Side-chain recognition between a minibinder and a bacterial sorting domain

The starting design is a helical minibinder of 65 residues, set against strands and a loop of a bacterial secretion system C-terminal sorting domain-containing protein. Every structure and binding effect described here is predicted by computation, not measured.

Target sequence: MSAPMSALFIRRITGTHGRSMYTLDLSVLTGVASPTRAAPVSFTLQQNYPNPFNPATAISYSVNREAFVQLMVFDVLGRKVATLVNERLPAGSYQALFNGEGLASGVYWYRLQAGDQSMQKKMVLVR

Starting binder sequence: DNNDDYMSEKDLREPAKMMIEDLKENGKYKEAEELKEIVEKAKELEPGERREAMAEALKKFAEAL

A model of the two together, with the target as the first chain:
């Protein structure tokens, strides 16, 4: 069964950080094979796929505790063009779909916020 | 129109760093240095003007990519 490997990679967000309080190096290494079992969930925001995208893309993210979660999209000027998530969610891994139809080609920012935690990334819409 | 729907100057700092690196990776070193200077000079502006200065710079240099 080959499909499980792709899904497993997406869900292999390690929450087992006991040895790695060195935030920059070991937190970004959470994708190492250590989470082959059901791993604790961490606060993450993945690069959208596809990127560049036309006109739709998927944004995968996870939250490490129950929180009010916002996932918003902004244009290159930082003006909000979409709210993809705006609700209380339990700890877990999630995926949001963004459809950029009707928007100009260019750079867009997306921001994940959960309580007082936040992360941002860039995506490129090509028409 | 709705100011509540904008990224703040603080929120735009990470986008600015990403843009500077993208410009360098594309050989646009002059543009990368210009953007870096604009980001630094924006700190000298009144707090209410900093966001717009950074946003306009990001728009300008996104076109260079």
């Amino acid at each position: 069964m080959s499909a499980p490997m792709s899904a497993l990679f997406i869900r292999r967000i390690t929450g087992t950080h006991g040895r790695s309080m060195y935030t920059l190096d070991l937190s970004v290494l959470t994708g190492v094979a250590s989470p082959t079992r059901a791993a604790p969930v961490s606060f993450t925001l993945q690069q959208n796929y596809p990127n560049p995208f036309n006109p739709a893309t998927a944004i995968s993210y996870s939250v490490n505790r129950e929180a009010f979660v916002q996932l918003m999209v902004f244009d290159v000027l930082g003006r909000k063009v979409a709210t993809l998530v705006n609700e209380r969610l339990p700890a877990g891994s999630y995926q949001a779909l963004f459809n950029g139809e009707g928007l100009a080609s260019g750079v867009y920012w997306y921001r994940l916020q959960a309580g007082d935690q936040s992360m941002q990334k860039k995506m490129v819409l090509v028409r | 129109d709705n100011n509540d729907d904008y990224m703040s100057e603080k929120d735009l700092r990470e986008p600015a760093k990403m843009m500077i690196e993208d410009l360098k990776e594309n050989g646009k070193y002059k543009e990368a240095e210009e953007l870096k200077e604009i980001v630094e000079k924006a700190k000298e502006l009144e707090p209410g003007e900093r966001r717009e200065a950074m946003a306009e710079a990001l728009k300008k240099f996104a076109e260079a990519l």

Near the binder's N-terminus, loop residues Asp5 and Met7 form backbone hydrogen bonds with target Lys80 and Gly78, while Tyr6 rests on Arg79. Helix 1 lies across the strands: its Pro15 and Met18 touch target Trp109, and its Asp11 and Asp22 form salt bridges with Arg111 and Lys122. From helix 3, Arg51, Ala55 and Lys59 meet the target loop around Leu77. Each candidate changes the binder and is compared with the incumbent, the best design so far.

1. Carrying P15Q+D22N+L58Q+A62G, the binder is predicted to bind far worse than the incumbent, and it has no reliable placement on the target. In helix 1, the changes replace a contact with target Trp109 and remove the charge facing Lys122. In helix 3, they affect two residues that only graze Val76, and glycine may weaken the helix. No single change can be blamed.

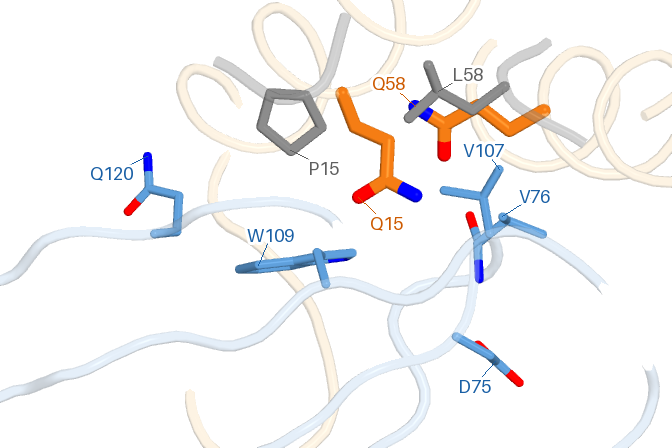
P15Q and L58Q near target Val76, Trp109 and Gln120, with old side chains gray, new ones orange and target residues blue. Each close-up shows one of several predicted models, with close polar atoms joined by dashes; the discussion ignores those that don't recur across predictions.

2. Y6W is flagged for a predicted gain in affinity. The loop tyrosine lies against target Arg79 alone, whereas tryptophan also reaches Leu77 and Gly78, and binder Leu58 now settles against Trp109. The larger ring plausibly helps by covering more of the target loop. This candidate becomes the incumbent.

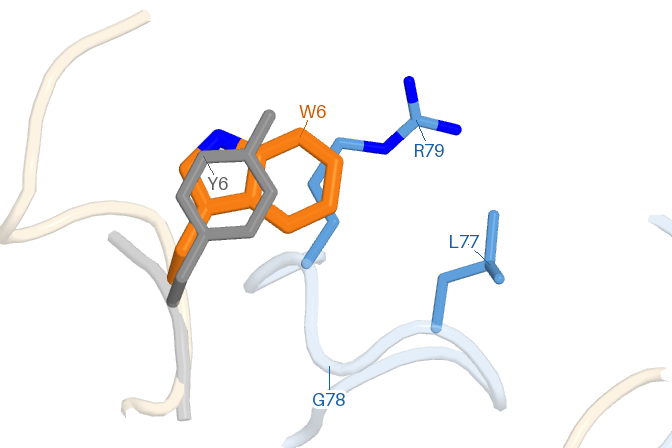
Y6W beside target Leu77, Gly78 and Arg79.

3. If the binder takes on W6Y+D11E+R51Q+E56Q, its engagement with the target is expected to be severely impaired, and no dependable arrangement emerges. The candidate gives up the broad tryptophan ring, lengthens the acid facing target Arg111 and replaces the arginine that hydrogen-bonds to the Leu77 backbone. Binder Glu56 makes only marginal contact beforehand. The separate effects are unresolved.

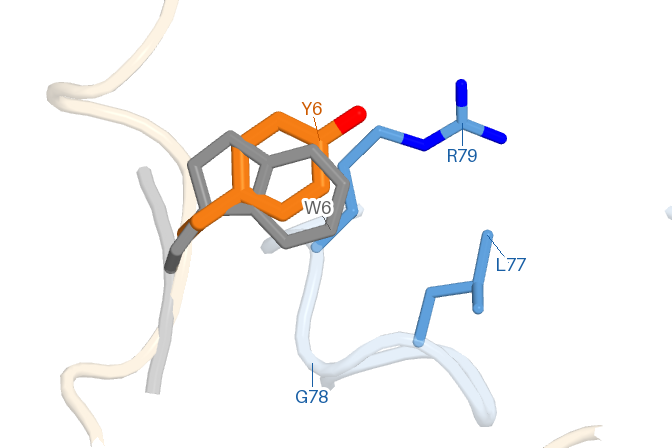
W6Y with target Leu77, Gly78 and Arg79.

4. Predicted affinity after W6L+D11Q+M19I+D22E stands below that of the incumbent. Binder Leu6 touches only target Arg79, and neutral Gln11 keeps a backbone hydrogen bond to Gln120 but loses the Arg111 salt bridge. Binder Leu58 also leaves Trp109. These losses appear to outweigh the contact that Ile19 adds with target Lys122, whose salt bridge survives with Glu22.

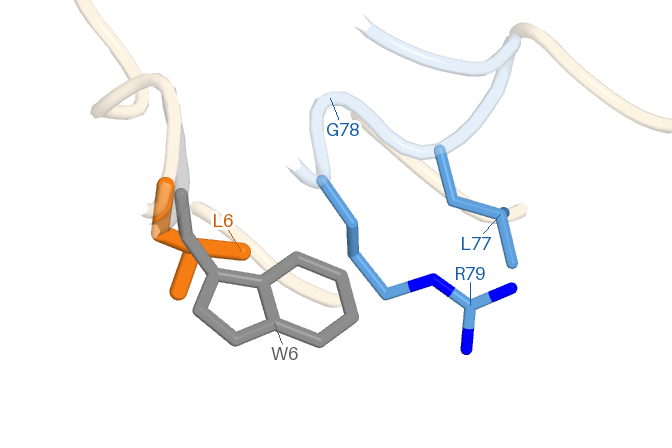
W6L against target Leu77, Gly78 and Arg79.

5. Carrying D11N, the binder is expected to bind far worse than the incumbent, and its position on the target becomes uncertain. In helix 1, Asp11 pairs with target Arg111 and hydrogen-bonds through its backbone to Gln120. Asparagine is nearly the same size but has no charge, so this lone change points to the salt bridge as an anchor.

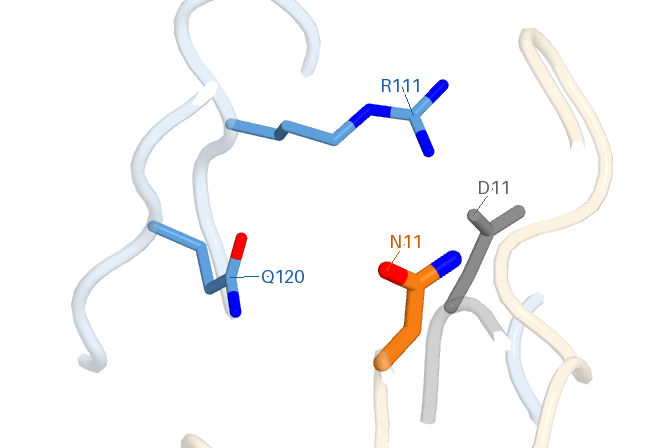
D11N near target Arg111 and Gln120.

6. E14A draws a flag for a predicted loss of affinity. Both glutamate and alanine merely brush target Gln120 from this position in helix 1, so the contacts do not explain the result.

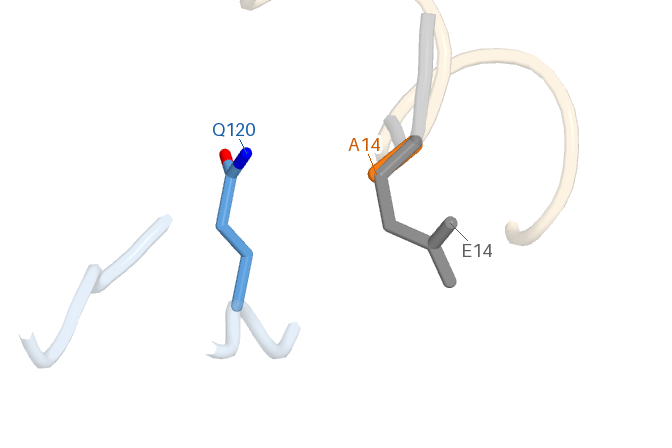
E14A next to target Gln120.

7. If the binder takes on M18I, its modelled engagement with the target is enhanced. This helix 1 residue keeps its contacts with target Trp109 and Lys121 and exchanges Gln120 for Lys122. Branched isoleucine is less flexible than methionine and may give up less freedom on lying against the strands. The new incumbent carries Y6W+M18I.

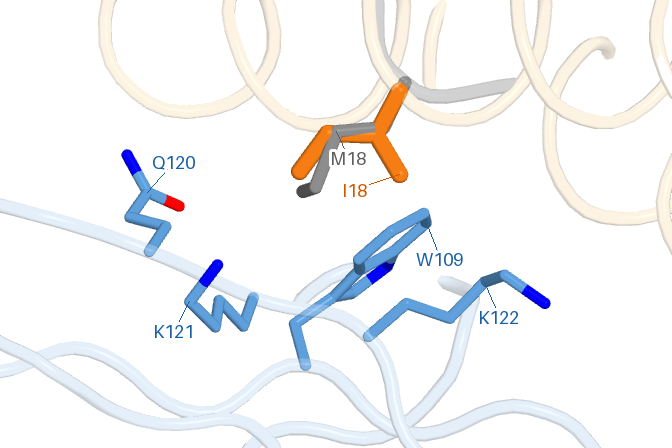
M18I among target Trp109, Gln120, Lys121 and Lys122.

8. Computed affinity after W6Y+M7L+P15N+E56Q is about level with that of the incumbent, which stays. Binder Tyr6 retreats to target Arg79, while Leu7 keeps the methionine's contacts and adds Trp109 and Arg111. Asn15 remains on Trp109 and hydrogen-bonds to Gln120, and Gln56 stays peripheral. Binder Ile18 loses touch with Lys122, and gains and losses may cancel.

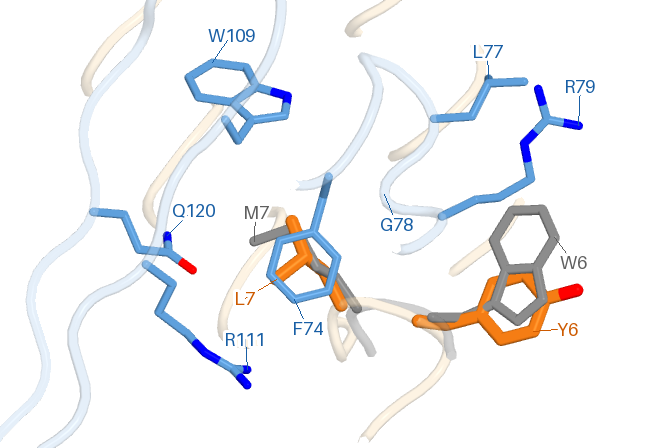
M7L and W6Y with target Phe74, Leu77, Gly78, Arg79, Trp109 and Arg111.

9. Carrying D5N+D11E+P15N+E56Q, the binder is predicted to bind better than the incumbent. The longer Glu11 keeps the salt bridge and now also lies against target Arg111, as does binder Met7. Asn15 offers Gln120 a hydrogen bond that proline cannot. Asn5 preserves the backbone bond to Lys80, and Gln56 hardly meets Leu77. Binder Trp6 loses contact with Leu77, and Ile18 with Lys122. The credit cannot be divided, and all four changes pass into the new incumbent.

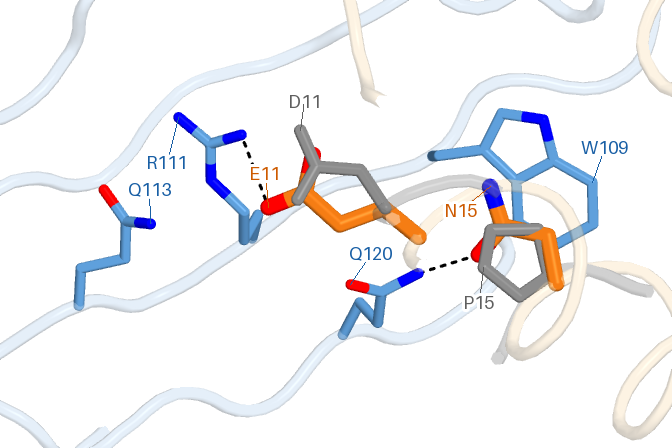
D11E and P15N facing target Trp109, Arg111, Gln113 and Gln120.

10. N15F is flagged for a large predicted loss of affinity. Phenylalanine touches target Trp109 and Gln120 but cannot make the asparagine's hydrogen bond. Although binder Trp6 regains Leu77, Met7 leaves Trp109 and Glu11 loses its backbone bond to Gln120, suggesting that the bulky ring disturbs the seating of helix 1.

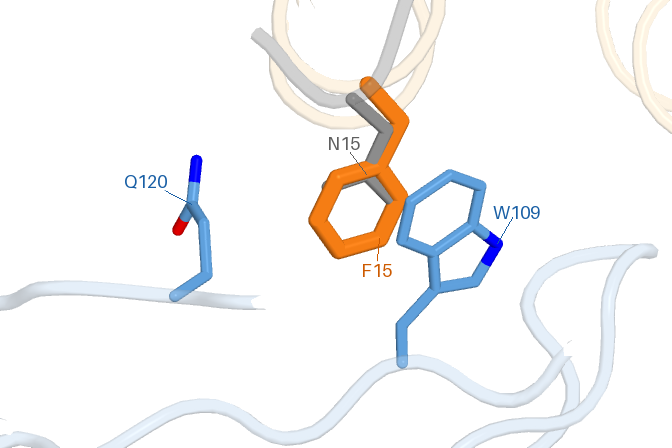
N15F beside target Trp109 and Gln120.

11. If the binder takes on N5Q+E11D+N15F+A55N, its engagement is expected to be greatly impaired, and the modelled complex is unreliable. Phe15, already unfavorable alone, may suffice to explain this. The other changes alter the loop residue bonded to target Lys80, shorten the acid at Arg111 and put a polar group against nonpolar Leu77.

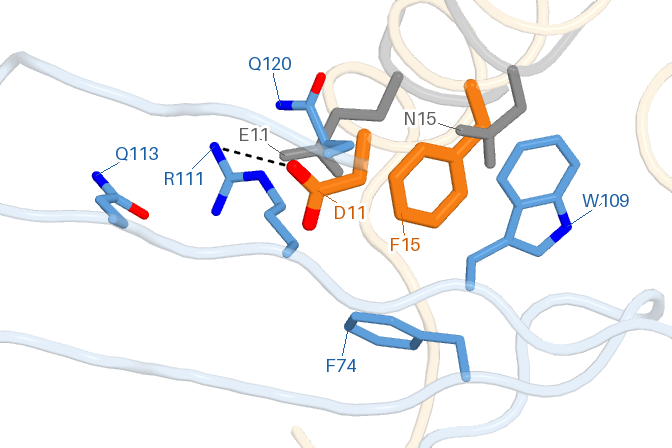
N15F and E11D near target Phe74, Trp109, Arg111 and Gln120.

12. Predicted affinity after D4N+W6P+E11L+E14D stands far below that of the incumbent. Binder Leu11 still touches target Arg111 but cannot pair with its charge. In the loop, Pro6 only skims Gly78, and Asn5 loses its backbone bond to Lys80, although Asn4 moves against that lysine. Asp14 remains marginal. The damage could come from the loop, the lost salt bridge or both.

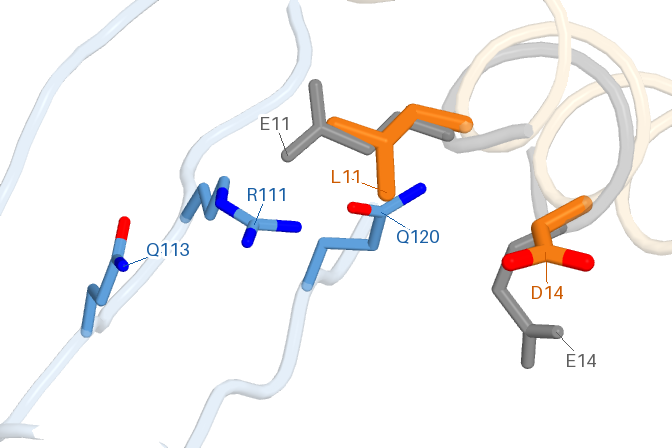
E11L and E14D with target Arg111, Gln113 and Gln120.

13. Carrying A62I, the binder is computed to bind worse than the incumbent. Isoleucine keeps the alanine's contact with target Val107 and adds Val76, but binder Leu58 parts from Trp109 and Lys59 from Val76. The extra bulk seems to prop helix 3 away from the surface.

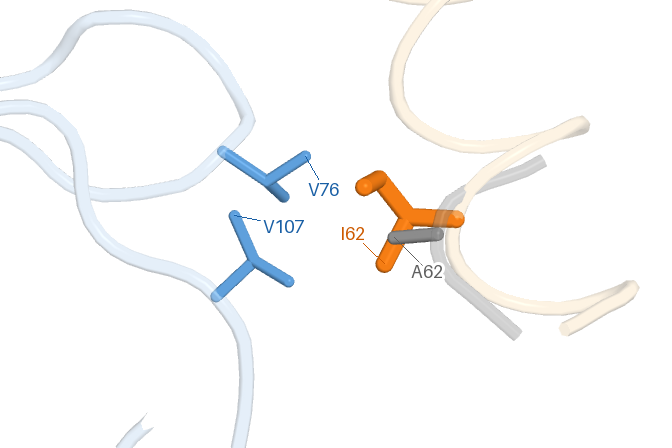
A62I against target Val76 and Val107.

14. D4Y+W6H+M19Q+A62I draws a flag for a steep predicted fall in affinity, with no trustworthy binding geometry. Besides the isoleucine that is unfavorable alone, the candidate adds a ring at the edge of the site, shrinks the ring on target Gly78 and Arg79, and sets a polar side chain against Trp109. Any of these could contribute.

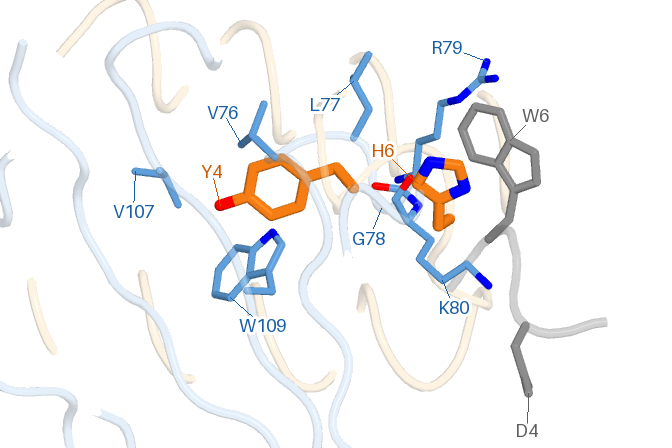
D4Y and W6H, with the candidate overlaid on the incumbent's pose, near target Leu77, Gly78, Arg79 and Lys80.

15. If the binder takes on W6Y, its predicted engagement is roughly preserved, and the incumbent stays. Tyrosine keeps target Arg79 and gives up Gly78, whose backbone gains a hydrogen bond from binder Arg51. That bond may compensate, and tryptophan may have less to offer now that it no longer reaches Leu77.

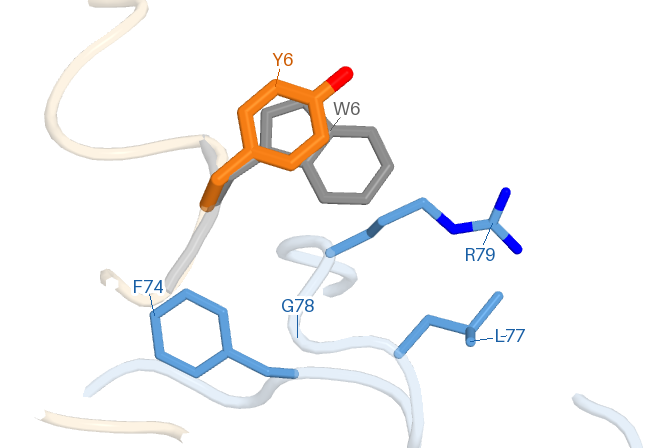
W6Y beside target Phe74, Leu77, Gly78 and Arg79.

16. Modelled affinity after E14K is about level with that of the incumbent, so Glu14 remains. Lysine rests against target Gln120, which glutamate scarcely reaches. Tolerance of the reversed charge suggests that the earlier cost of alanine reflects something other than charge, perhaps side-chain length.

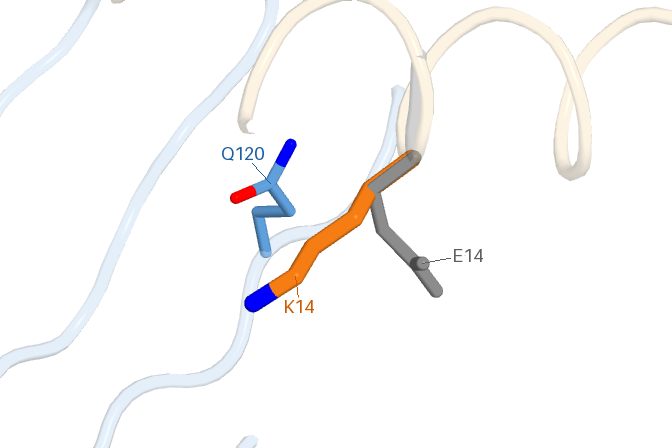
E14K next to target Gln120.

17. Carrying N15I, the binder is predicted to bind far worse than the incumbent. Isoleucine touches target Trp109 and Gln120 without the hydrogen bond, while binder Ile18 leaves Trp109 and Asp22 fits less closely against Lys122. Since proline also lacks that bond yet is accommodated, awkward bulk is probably part of the penalty.

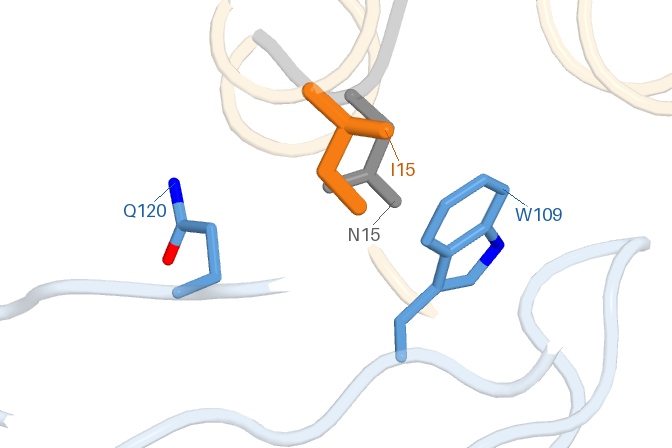
N15I with target Trp109 and Gln120.

The best design is candidate 9, which carries D5N+Y6W+D11E+P15N+M18I+E56Q. It is predicted to bind far better than the starting design, and its interface is modelled with confidence.

Final binder sequence: DNNDNWMSEKELRENAKIMIEDLKENGKYKEAEELKEIVEKAKELEPGERREAMAQALKKFAEAL

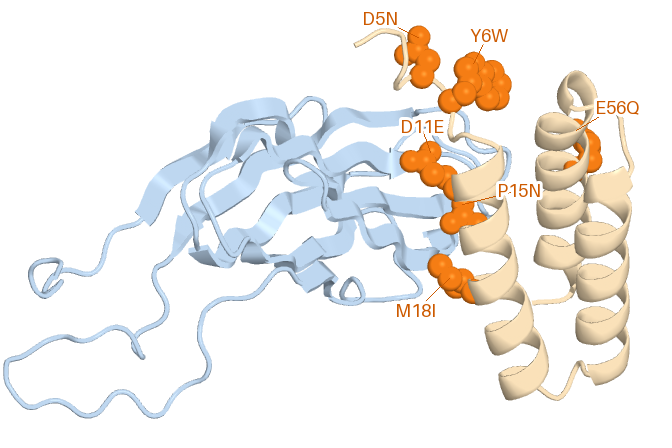
The final complex, with the target pale blue, the binder pale orange and side chains that differ from the start as orange spheres.

Against this target, the predictions favor an acid at binder position 11 to pair with Arg111, and a compact residue at 15, with asparagine able both to touch Trp109 and to hydrogen-bond to Gln120. They favor nonpolar cover for target Trp109, supplied by binder Met7, Ile18, Met19 and Leu58, with isoleucine preferred to methionine at 18. Position 6 suits an aromatic ring on target Arg79, and the advantage of tryptophan over tyrosine depends on the surrounding design.

The best design also keeps backbone bonds from positions 5 and 7 to target Lys80 and Gly78, an acid at 22 facing Lys122, and Arg51, Ala55 and Lys59 along the loop around Leu77, though none of these is tested alone. The predictions argue against neutralizing position 11, placing large hydrophobic residues at 15, cutting 14 back to alanine, or replacing the small Ala62 with isoleucine opposite target Val107.